Scientist: The target is a CheY-like chemotaxis protein from Hyphomicrobiales: MTKDPRQRLKDRRILVIEDEYFLADDLKRVLSSEGAHVIGPTGDRAEAIKLIDRDGFEIAVIDINLHDELAYPLADELERKGIPFVFATGYSRDVIPDRFARVLRWEKPYELRGIVDGLVGLCERSMRGVRRPIAE

The starting nanobody, numbered sequentially rather than by an antibody scheme, is: QVQLVESGGGLVQAGGSLRLSCAASGITSSIFAMGWYRQAPGKERELVAGIMTRTGSTYYADSVKGRFTISRDNAKNTVYLQMNSLKPEDTAVYYCAALRGGVNPLSYWGQGTQVTVSS

Predicted structure:
Amino acid sequence: MTKDPRQRLKDRRILVIEDEYFLADDLKRVLSSEGAHVIGPTGDRAEAIKLIDRDGFEIAVIDINLHDELAYPLADELERKGIPFVFATGYSRDVIPDRFARVLRWEKPYELRGIVDGLVGLCERSMRGVRRPIAE
Amino acid sequence: QVQLVESGGGLVQAGGSLRLSCAASGITSSIFAMGWYRQAPGKERELVAGIMTRTGSTYYADSVKGRFTISRDNAKNTVYLQMNSLKPEDTAVYYCAALRGGVNPLSYWGQGTQVTVSS
Repeated sequence: MTKDPRQRLKDRRILVIEDEYFLADDLKRVLSSEGAHVIGPTGDRAEAIKLIDRDGFEIAVIDINLHDELAYPLADELERKGIPFVFATGYSRDVIPDRFARVLRWEKPYELRGIVDGLVGLCERSMRGVRRPIAE
Repeated sequence: QVQLVESGGGLVQAGGSLRLSCAASGITSSIFAMGWYRQAPGKERELVAGIMTRTGSTYYADSVKGRFTISRDNAKNTVYLQMNSLKPEDTAVYYCAALRGGVNPLSYWGQGTQVTVSS
């Protein structure tokens, strides 16, 4: 019996939207090593829209530096669908619109392990951290 | 508006079984998960079992693994919790919940159903 913590995302289906080939490949490799099924990765807006529409994933990682306009419309669609997501981004919080201020984000330079830890926490928080904010 | 109606609670002897049902209406594509939670007297509400609406992936609290099974009727917005090998410590009010994730998370809750396990 293994106690390997690298399976903390076992069978989770995770969409990765990232246009830098090397980083996208690294993200896929690290997430897969934790047991996740990676959807994408893709940096192409048309493909990303199709993947989001197919509803085959539970959580998403989005690179904001995906040609700026491309990332925010995709994040808006994820929000409309109620799908949890995080940003992988550059240094400045000022680049992120206020409507996404509460989205978890990893600012470069970041270790891919930090993103994995954040996704594990988001999965758990999304299932546990919601209180009864509205009675009716 | 999401509405959740639980049924199936009751009194059962230890070692017995119960099946909870949660009939949901108003479920939209913005609901990413549904689940069962419980709250025993003097304790905080805890997640018992959850199911992701888009993928069918499930989650269980360690205290119920191997004894409880969550399932969802693909044709209906109904979620079940099969509870086997019940113990007195499973006594609690069980709530069904529907969860919206994303930037503006919300949760919708049923009114709860009492499960009492006697020795």

Colleague: All structures here are modelled, and the binding effects are predicted from them, not measured.

Scientist: I'm tempted to drop Tyr59→Trp, in the binder's CDR2, from the panel. Would that mean missing a better binder?

Colleague: No, drop it; predicted binding declines. Tyr59 only grazes target Arg12, and the larger tryptophan finds no steady partner. Elsewhere, binder Ala33 loses contact with target Met127, and binder Asn104 loses its hydrogen bonds to target Glu79. The starting design remains the incumbent.

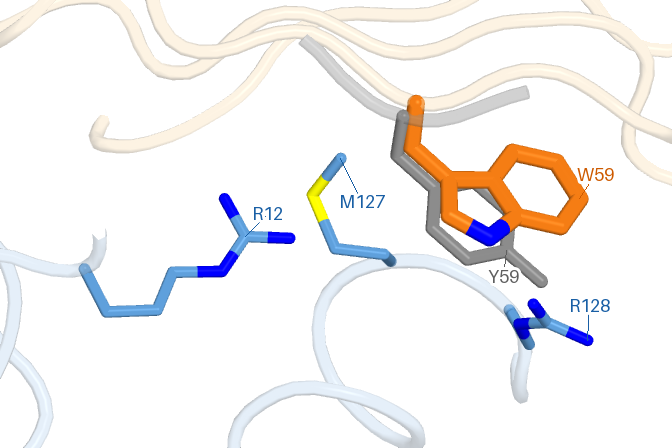
Tyr59→Trp near target Arg12, Met127 and Arg128, with the old side chain gray, the new one orange and target residues blue. In every panel, a dashed line is a polar contact in that particular model; the description keeps to bonds found in a majority of the models.

Scientist: Should I prioritize Val103→Ala, in CDR3, when choosing which binders to make?

Colleague: No, deprioritize it; predicted binding falls sharply. The binder's valine rests against target Glu79, Phe85 and Val103, while its backbone hydrogen-bonds to target Glu79 and Arg102. The alanine variant cannot be placed reliably. Alanine offers the same backbone groups, so the lost side-chain packing is the likelier cause.

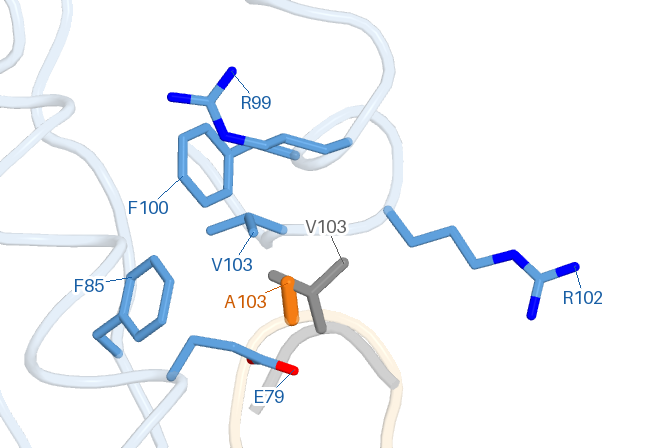
Val103→Ala beside target Glu79, Phe85, Arg102 and Val103.

Scientist: Is complex formation favoured or disfavoured by Ser57→Asp in CDR2, together with Gly101→Asn and Gly102→Asn in CDR3?

Colleague: Favoured, in the prediction. Binder position 57 trades a hydrogen bond to target Glu58 for a salt bridge with target Arg12. Position 101 gives up a backbone hydrogen bond to target Gly82 and lies against target Glu79. Position 102, previously in glancing contact, now meets target Pro84 and hydrogen-bonds to the backbone of target Phe85.

The binder also shifts: its Met52 gains target Leu122 and Cys123, while its Arg54 loses a hydrogen bond to the backbone of target Lys81. Aspartate suits a positive partner, and asparagine suits exposed backbone, but no single edit can take the credit. All three carry forward in the new incumbent.

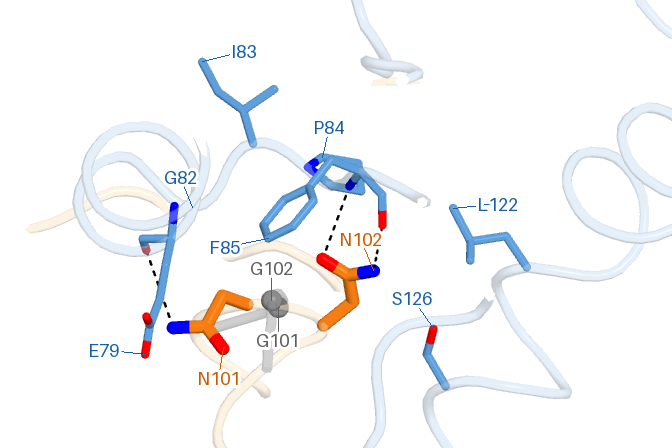
Gly101→Asn and Gly102→Asn with target Glu79, Gly82, Pro84 and Phe85.

Scientist: Does Arg100→His, in CDR3, strengthen binding to the target?

Colleague: No, predicted binding gets much weaker. In the incumbent, Arg100 only brushes target Arg80 and Gly82, yet histidine leaves the binder without a convincing placement. It is shorter and mostly uncharged, but such light contacts don't explain so large a loss.

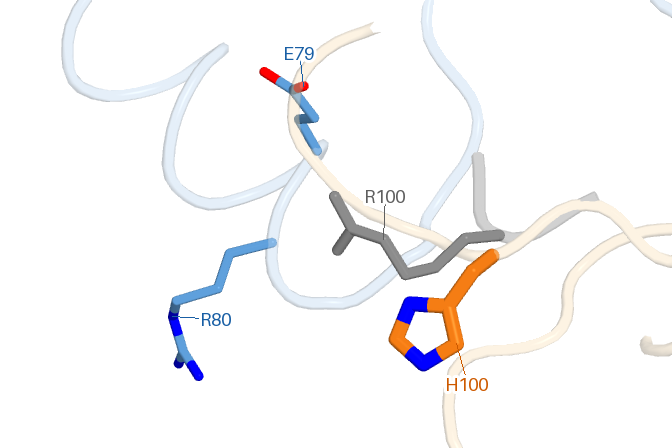
Arg100→His, overlaid on the incumbent's pose, near target Glu79 and Arg80.

Scientist: Would I miss a better binder by dropping the combination of Gly35→Tyr in CDR1, Arg54→Leu in CDR2 and Arg100→Thr?

Colleague: No, drop it; expected binding declines steeply, and no dependable complex emerges. Binder Arg54 forms a salt bridge with target Asp55, hydrogen-bonds to the backbone of target Phe57 and lies against target Glu58 and Ile83. A leucine side chain cannot supply those polar interactions. Tyrosine also adds bulk where Gly35 skims target Met127, and threonine shortens the lightly engaged position 100. Any of these could contribute.

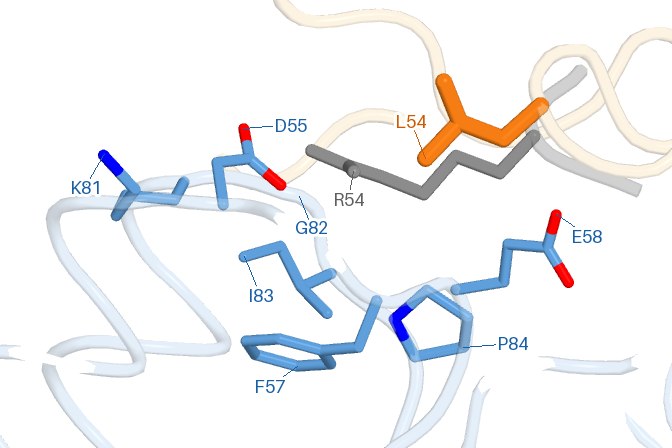
Arg54→Leu, overlaid on the incumbent's pose, with target Asp55, Phe57, Glu58 and Ile83.

Scientist: Should I prioritize Met52→Leu and Tyr59→Arg in CDR2, combined with Pro105→Ala in CDR3?

Colleague: No, computed binding falls a long way, and the variant's position is uncertain. Binder Met52 fits against a hydrophobic patch of target Pro84, Leu122 and Cys123. Binder Tyr59 now lies on target Cys123 and Glu124 and hydrogen-bonds to target Arg128, while binder Pro105 touches target Arg102. Branched leucine may fit less well, arginine may repel Arg128, and alanine may loosen the loop; this round cannot separate them.

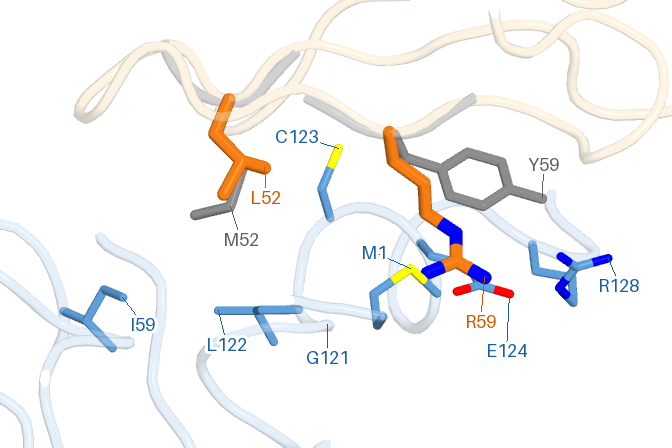
Tyr59→Arg and Met52→Leu, overlaid on the incumbent's pose, near target Leu122, Cys123, Glu124 and Arg128.

Scientist: Is complex formation favoured or disfavoured by Tyr59→Glu alone?

Colleague: Strongly disfavoured, according to the model, which settles on no clear arrangement. The edit removes the ring lying on target Cys123 and Glu124. Glutamate could in principle pair with target Arg128, but I suspect that lost packing and a negative charge near Glu124 outweigh that.

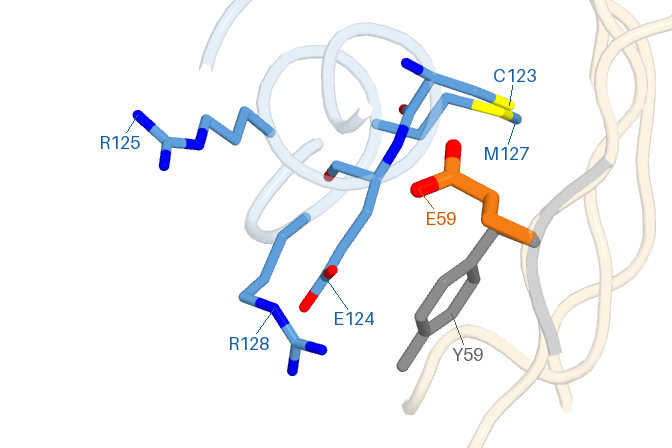
Tyr59→Glu, overlaid on the incumbent's pose, beside target Cys123, Glu124 and Arg128.

Scientist: Does Leu99→Asn, in CDR3, strengthen binding?

Colleague: No, modelled binding gets far weaker. Binder Leu99 makes hydrophobic contact with target Met127, and the variant has no trustworthy fit. Asparagine's amide probably pays a price for leaving water to sit beside a greasy methionine.

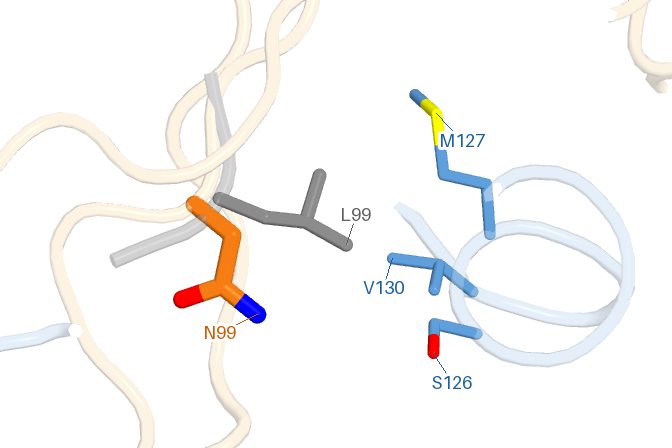
Leu99→Asn, overlaid on the incumbent's pose, with target Ser126, Met127 and Val130.

Scientist: I'm tempted to drop Gly50→Leu, in CDR2. Would I be missing a better binder?

Colleague: No, drop it; predicted binding declines greatly. Gly50 lies just within reach of target Cys123 and Met127, and with leucine the binder finds no reliable seat. That faint contact may mark a tight space with little room for a side chain.

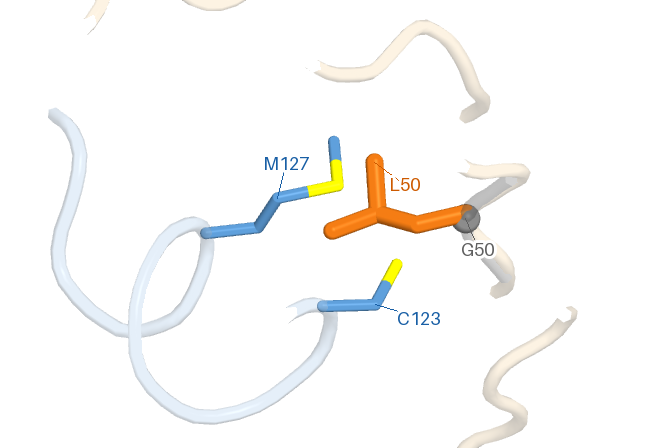
Gly50→Leu, overlaid on the incumbent's pose, beside target Cys123 and Met127.

Scientist: Should I prioritize Gly50→Ala and Asp57→Pro, along with Ser107→Tyr in CDR3?

Colleague: No, deprioritize them; expected binding falls heavily, leaving the bound geometry unresolved. Proline removes the salt bridge to target Arg12 and constrains the backbone. Alanine adds a methyl near target Cys123 and Met127, and tyrosine adds a large ring where Ser107 just reaches target Val130 and Arg131. Lost charge pairing and crowding are both plausible, but neither is isolated.

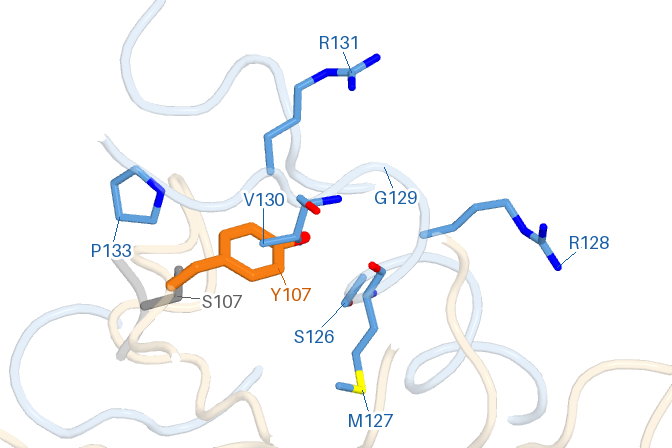
Ser107→Tyr, overlaid on the incumbent's pose, near target Val130, Arg131 and Pro133.

Scientist: Is complex formation favoured or disfavoured by Asp57→Gly, Tyr59→Phe and Leu99→Met together?

Colleague: Strongly disfavoured in the prediction, with no credible docking. Glycine cannot form the salt bridge to target Arg12, phenylalanine has no hydroxyl to offer target Arg128, and methionine changes the shape presented to target Met127. Two of these edits look conservative, but that is not enough to blame the third.

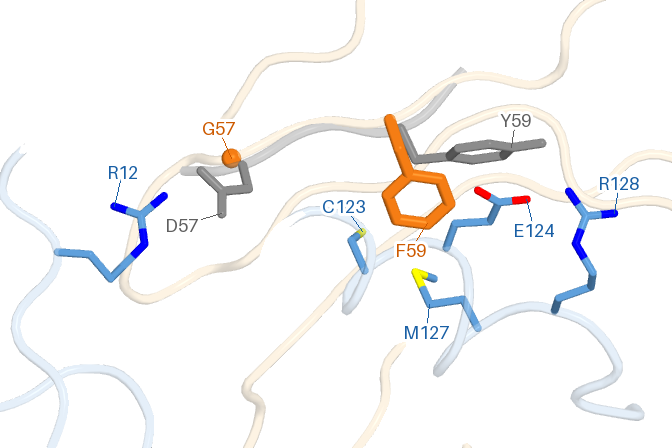
Tyr59→Phe and Asp57→Gly, overlaid on the incumbent's pose, with target Arg12, Cys123, Glu124 and Arg128.

Scientist: Does Asn102→Thr, in CDR3, strengthen binding?

Colleague: Yes, it greatly strengthens predicted binding. Asparagine sits against target Pro84 and hydrogen-bonds to the backbone of target Phe85. Threonine instead hydrogen-bonds to target Glu79 and nestles against it and target Arg99 and Phe100. A hydroxyl and a methyl plausibly suit this partly polar, partly hydrophobic spot.

CDR1 gains too: binder Ser29 hydrogen-bonds to the target backbone at Arg80 and Gly82, and binder Ser30 meets Glu79. Some contacts go, including binder Ala33 with target Met127 and binder Val103 with Glu79, so the benefit may reflect a wider rearrangement. Thr102 carries forward in the new incumbent.

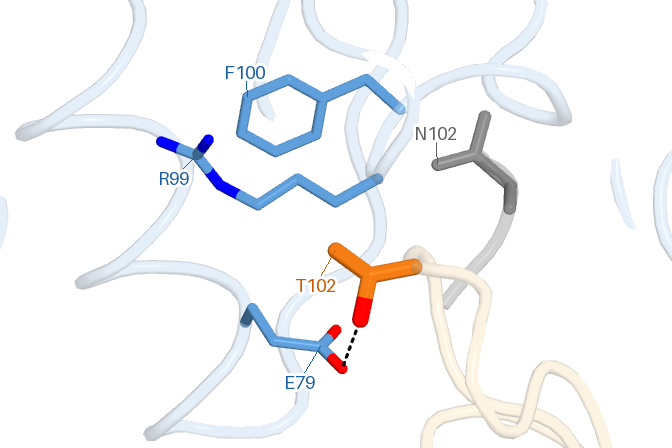
Asn102→Thr, with the old binder overlaid on the new pose, beside target Glu79, Arg99 and Phe100.

Scientist: Would dropping Thr102→Tyr from the panel mean missing a better binder?

Colleague: No, drop it; computed binding declines sharply. Tyrosine leaves target Arg99 and Phe100 for target Pro84 and Phe85, much where asparagine sits, although its backbone hydrogen-bonds to target Glu79. Binder Ala33 and Val103 regain contacts, but those of Ser29 and Ser30 vanish. A hydroxyl alone seems insufficient; threonine's compact, branched shape probably matters.

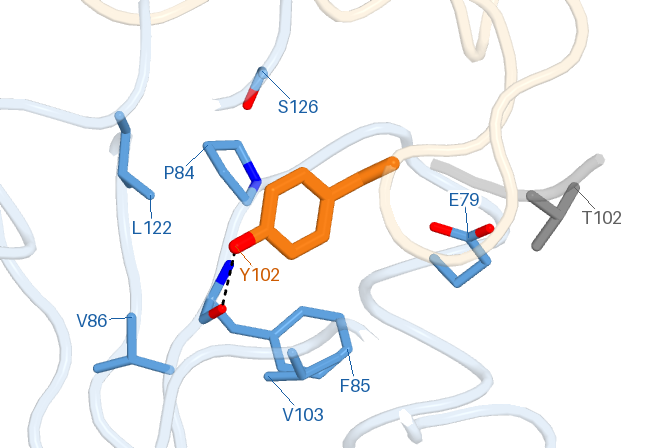
Thr102→Tyr, with the old binder overlaid on the new pose, near target Glu79, Pro84 and Phe85.

Scientist: Should I prioritize Asn101→Gly, which restores the starting residue?

Colleague: No, predicted binding falls steeply. In this incumbent, Asn101 hydrogen-bonds to target Glu79 and to the target backbone at Ile83 and Phe85, and leans on Phe85. Glycine keeps only a faint touch on Glu79, and the contacts of binder Ser29 and Ser30 disappear again. This isolates the value of Asn101 alongside Thr102, and suggests that its amide anchors the loop.

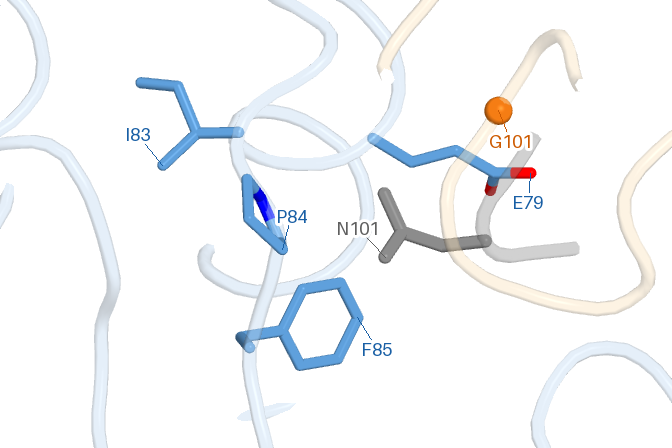
Asn101→Gly with target Glu79, Ile83, Pro84 and Phe85.

Scientist: Is complex formation favoured or disfavoured by Gly35→Trp, Arg54→Asn and Arg100→Asn?

Colleague: Heavily disfavoured, by the prediction, and no clear binding mode appears. Binder Arg54 forms a salt bridge with target Asp55, and binder Arg100 now forms one with target Glu79. Short, neutral asparagines can replace neither. Tryptophan may also crowd target Met127, so the cause remains open.

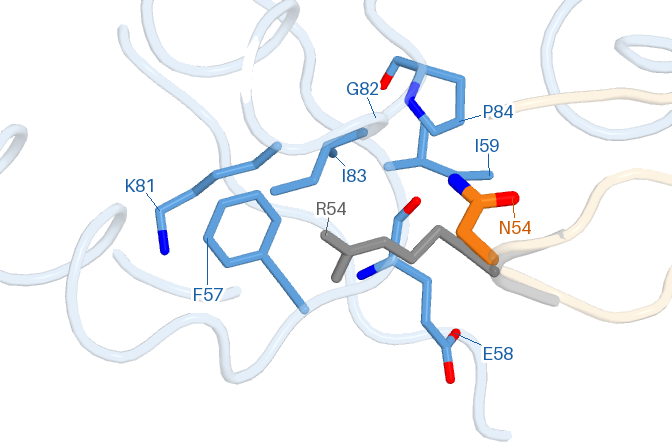
Arg54→Asn, overlaid on the incumbent's pose, near target Glu58, Lys81 and Ile83.

Scientist: Does Gly35→Ala on its own strengthen binding?

Colleague: No, modelled binding gets much weaker. Glycine grazes target Met127, whereas alanine holds no steady contact and the binder shifts. Its Tyr37 loses packing with Met127, its Phe32 with target Pro84 and its Ser30 with target Glu79, despite new contacts from its Leu47 and Tyr59. Even a methyl seems too much here, which is consistent with the rounds containing tyrosine or tryptophan at this position.

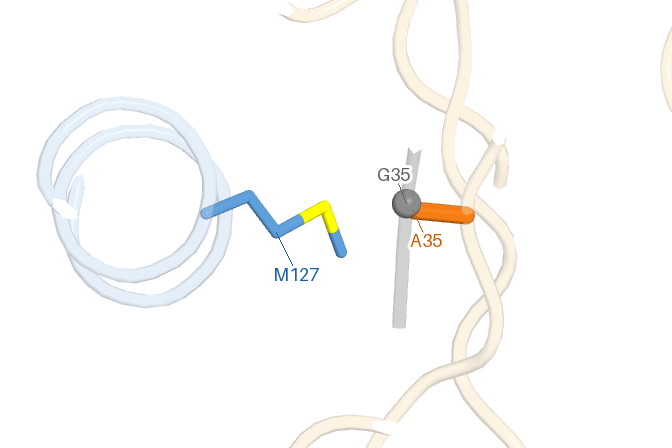
Gly35→Ala beside target Met127.

Scientist: Which design comes out best overall?

Colleague: The one carrying Ser57→Asp, Gly101→Asn and Gly102→Thr, which is predicted to bind far better than the start, with a confidently modelled interface: QVQLVESGGGLVQAGGSLRLSCAASGITSSIFAMGWYRQAPGKERELVAGIMTRTGDTYYADSVKGRFTISRDNAKNTVYLQMNSLKPEDTAVYYCAALRNTVNPLSYWGQGTQVTVSS

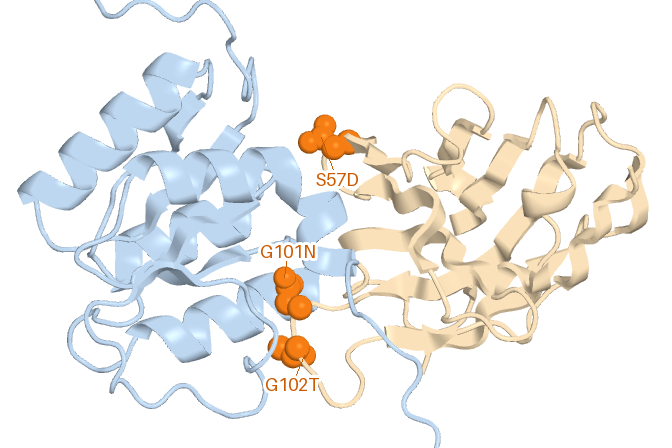
The final complex, with the target pale blue, the binder pale orange and side chains that differ from the start as orange spheres.

Scientist: So what does this target want from a binder?

Colleague: The predictions favour compact polar residues around target Glu79 and the nearby exposed backbone: an amide at binder position 101 and a small, branched, hydroxyl-bearing side chain at 102. Single edits support both. They also favour retaining the binder's Tyr59, Arg100 and hydrophobic Val103, and its Leu99 against target Met127, which framework Tyr37 and Leu47 help cover.

In CDR2, the modelled interface pairs Arg54 with target Asp55, Asp57 with target Arg12, and Met52 with the hydrophobic patch around target Leu122, though the evidence for these comes only from combined edits.

The predictions argue against removing those charges, making binder position 99 polar, shrinking 103, swapping Tyr59 for tryptophan or glutamate, or putting a large ring at 102. They also favour leaving glycine at binder positions 35 and 50, where there appears to be little room beside target Met127.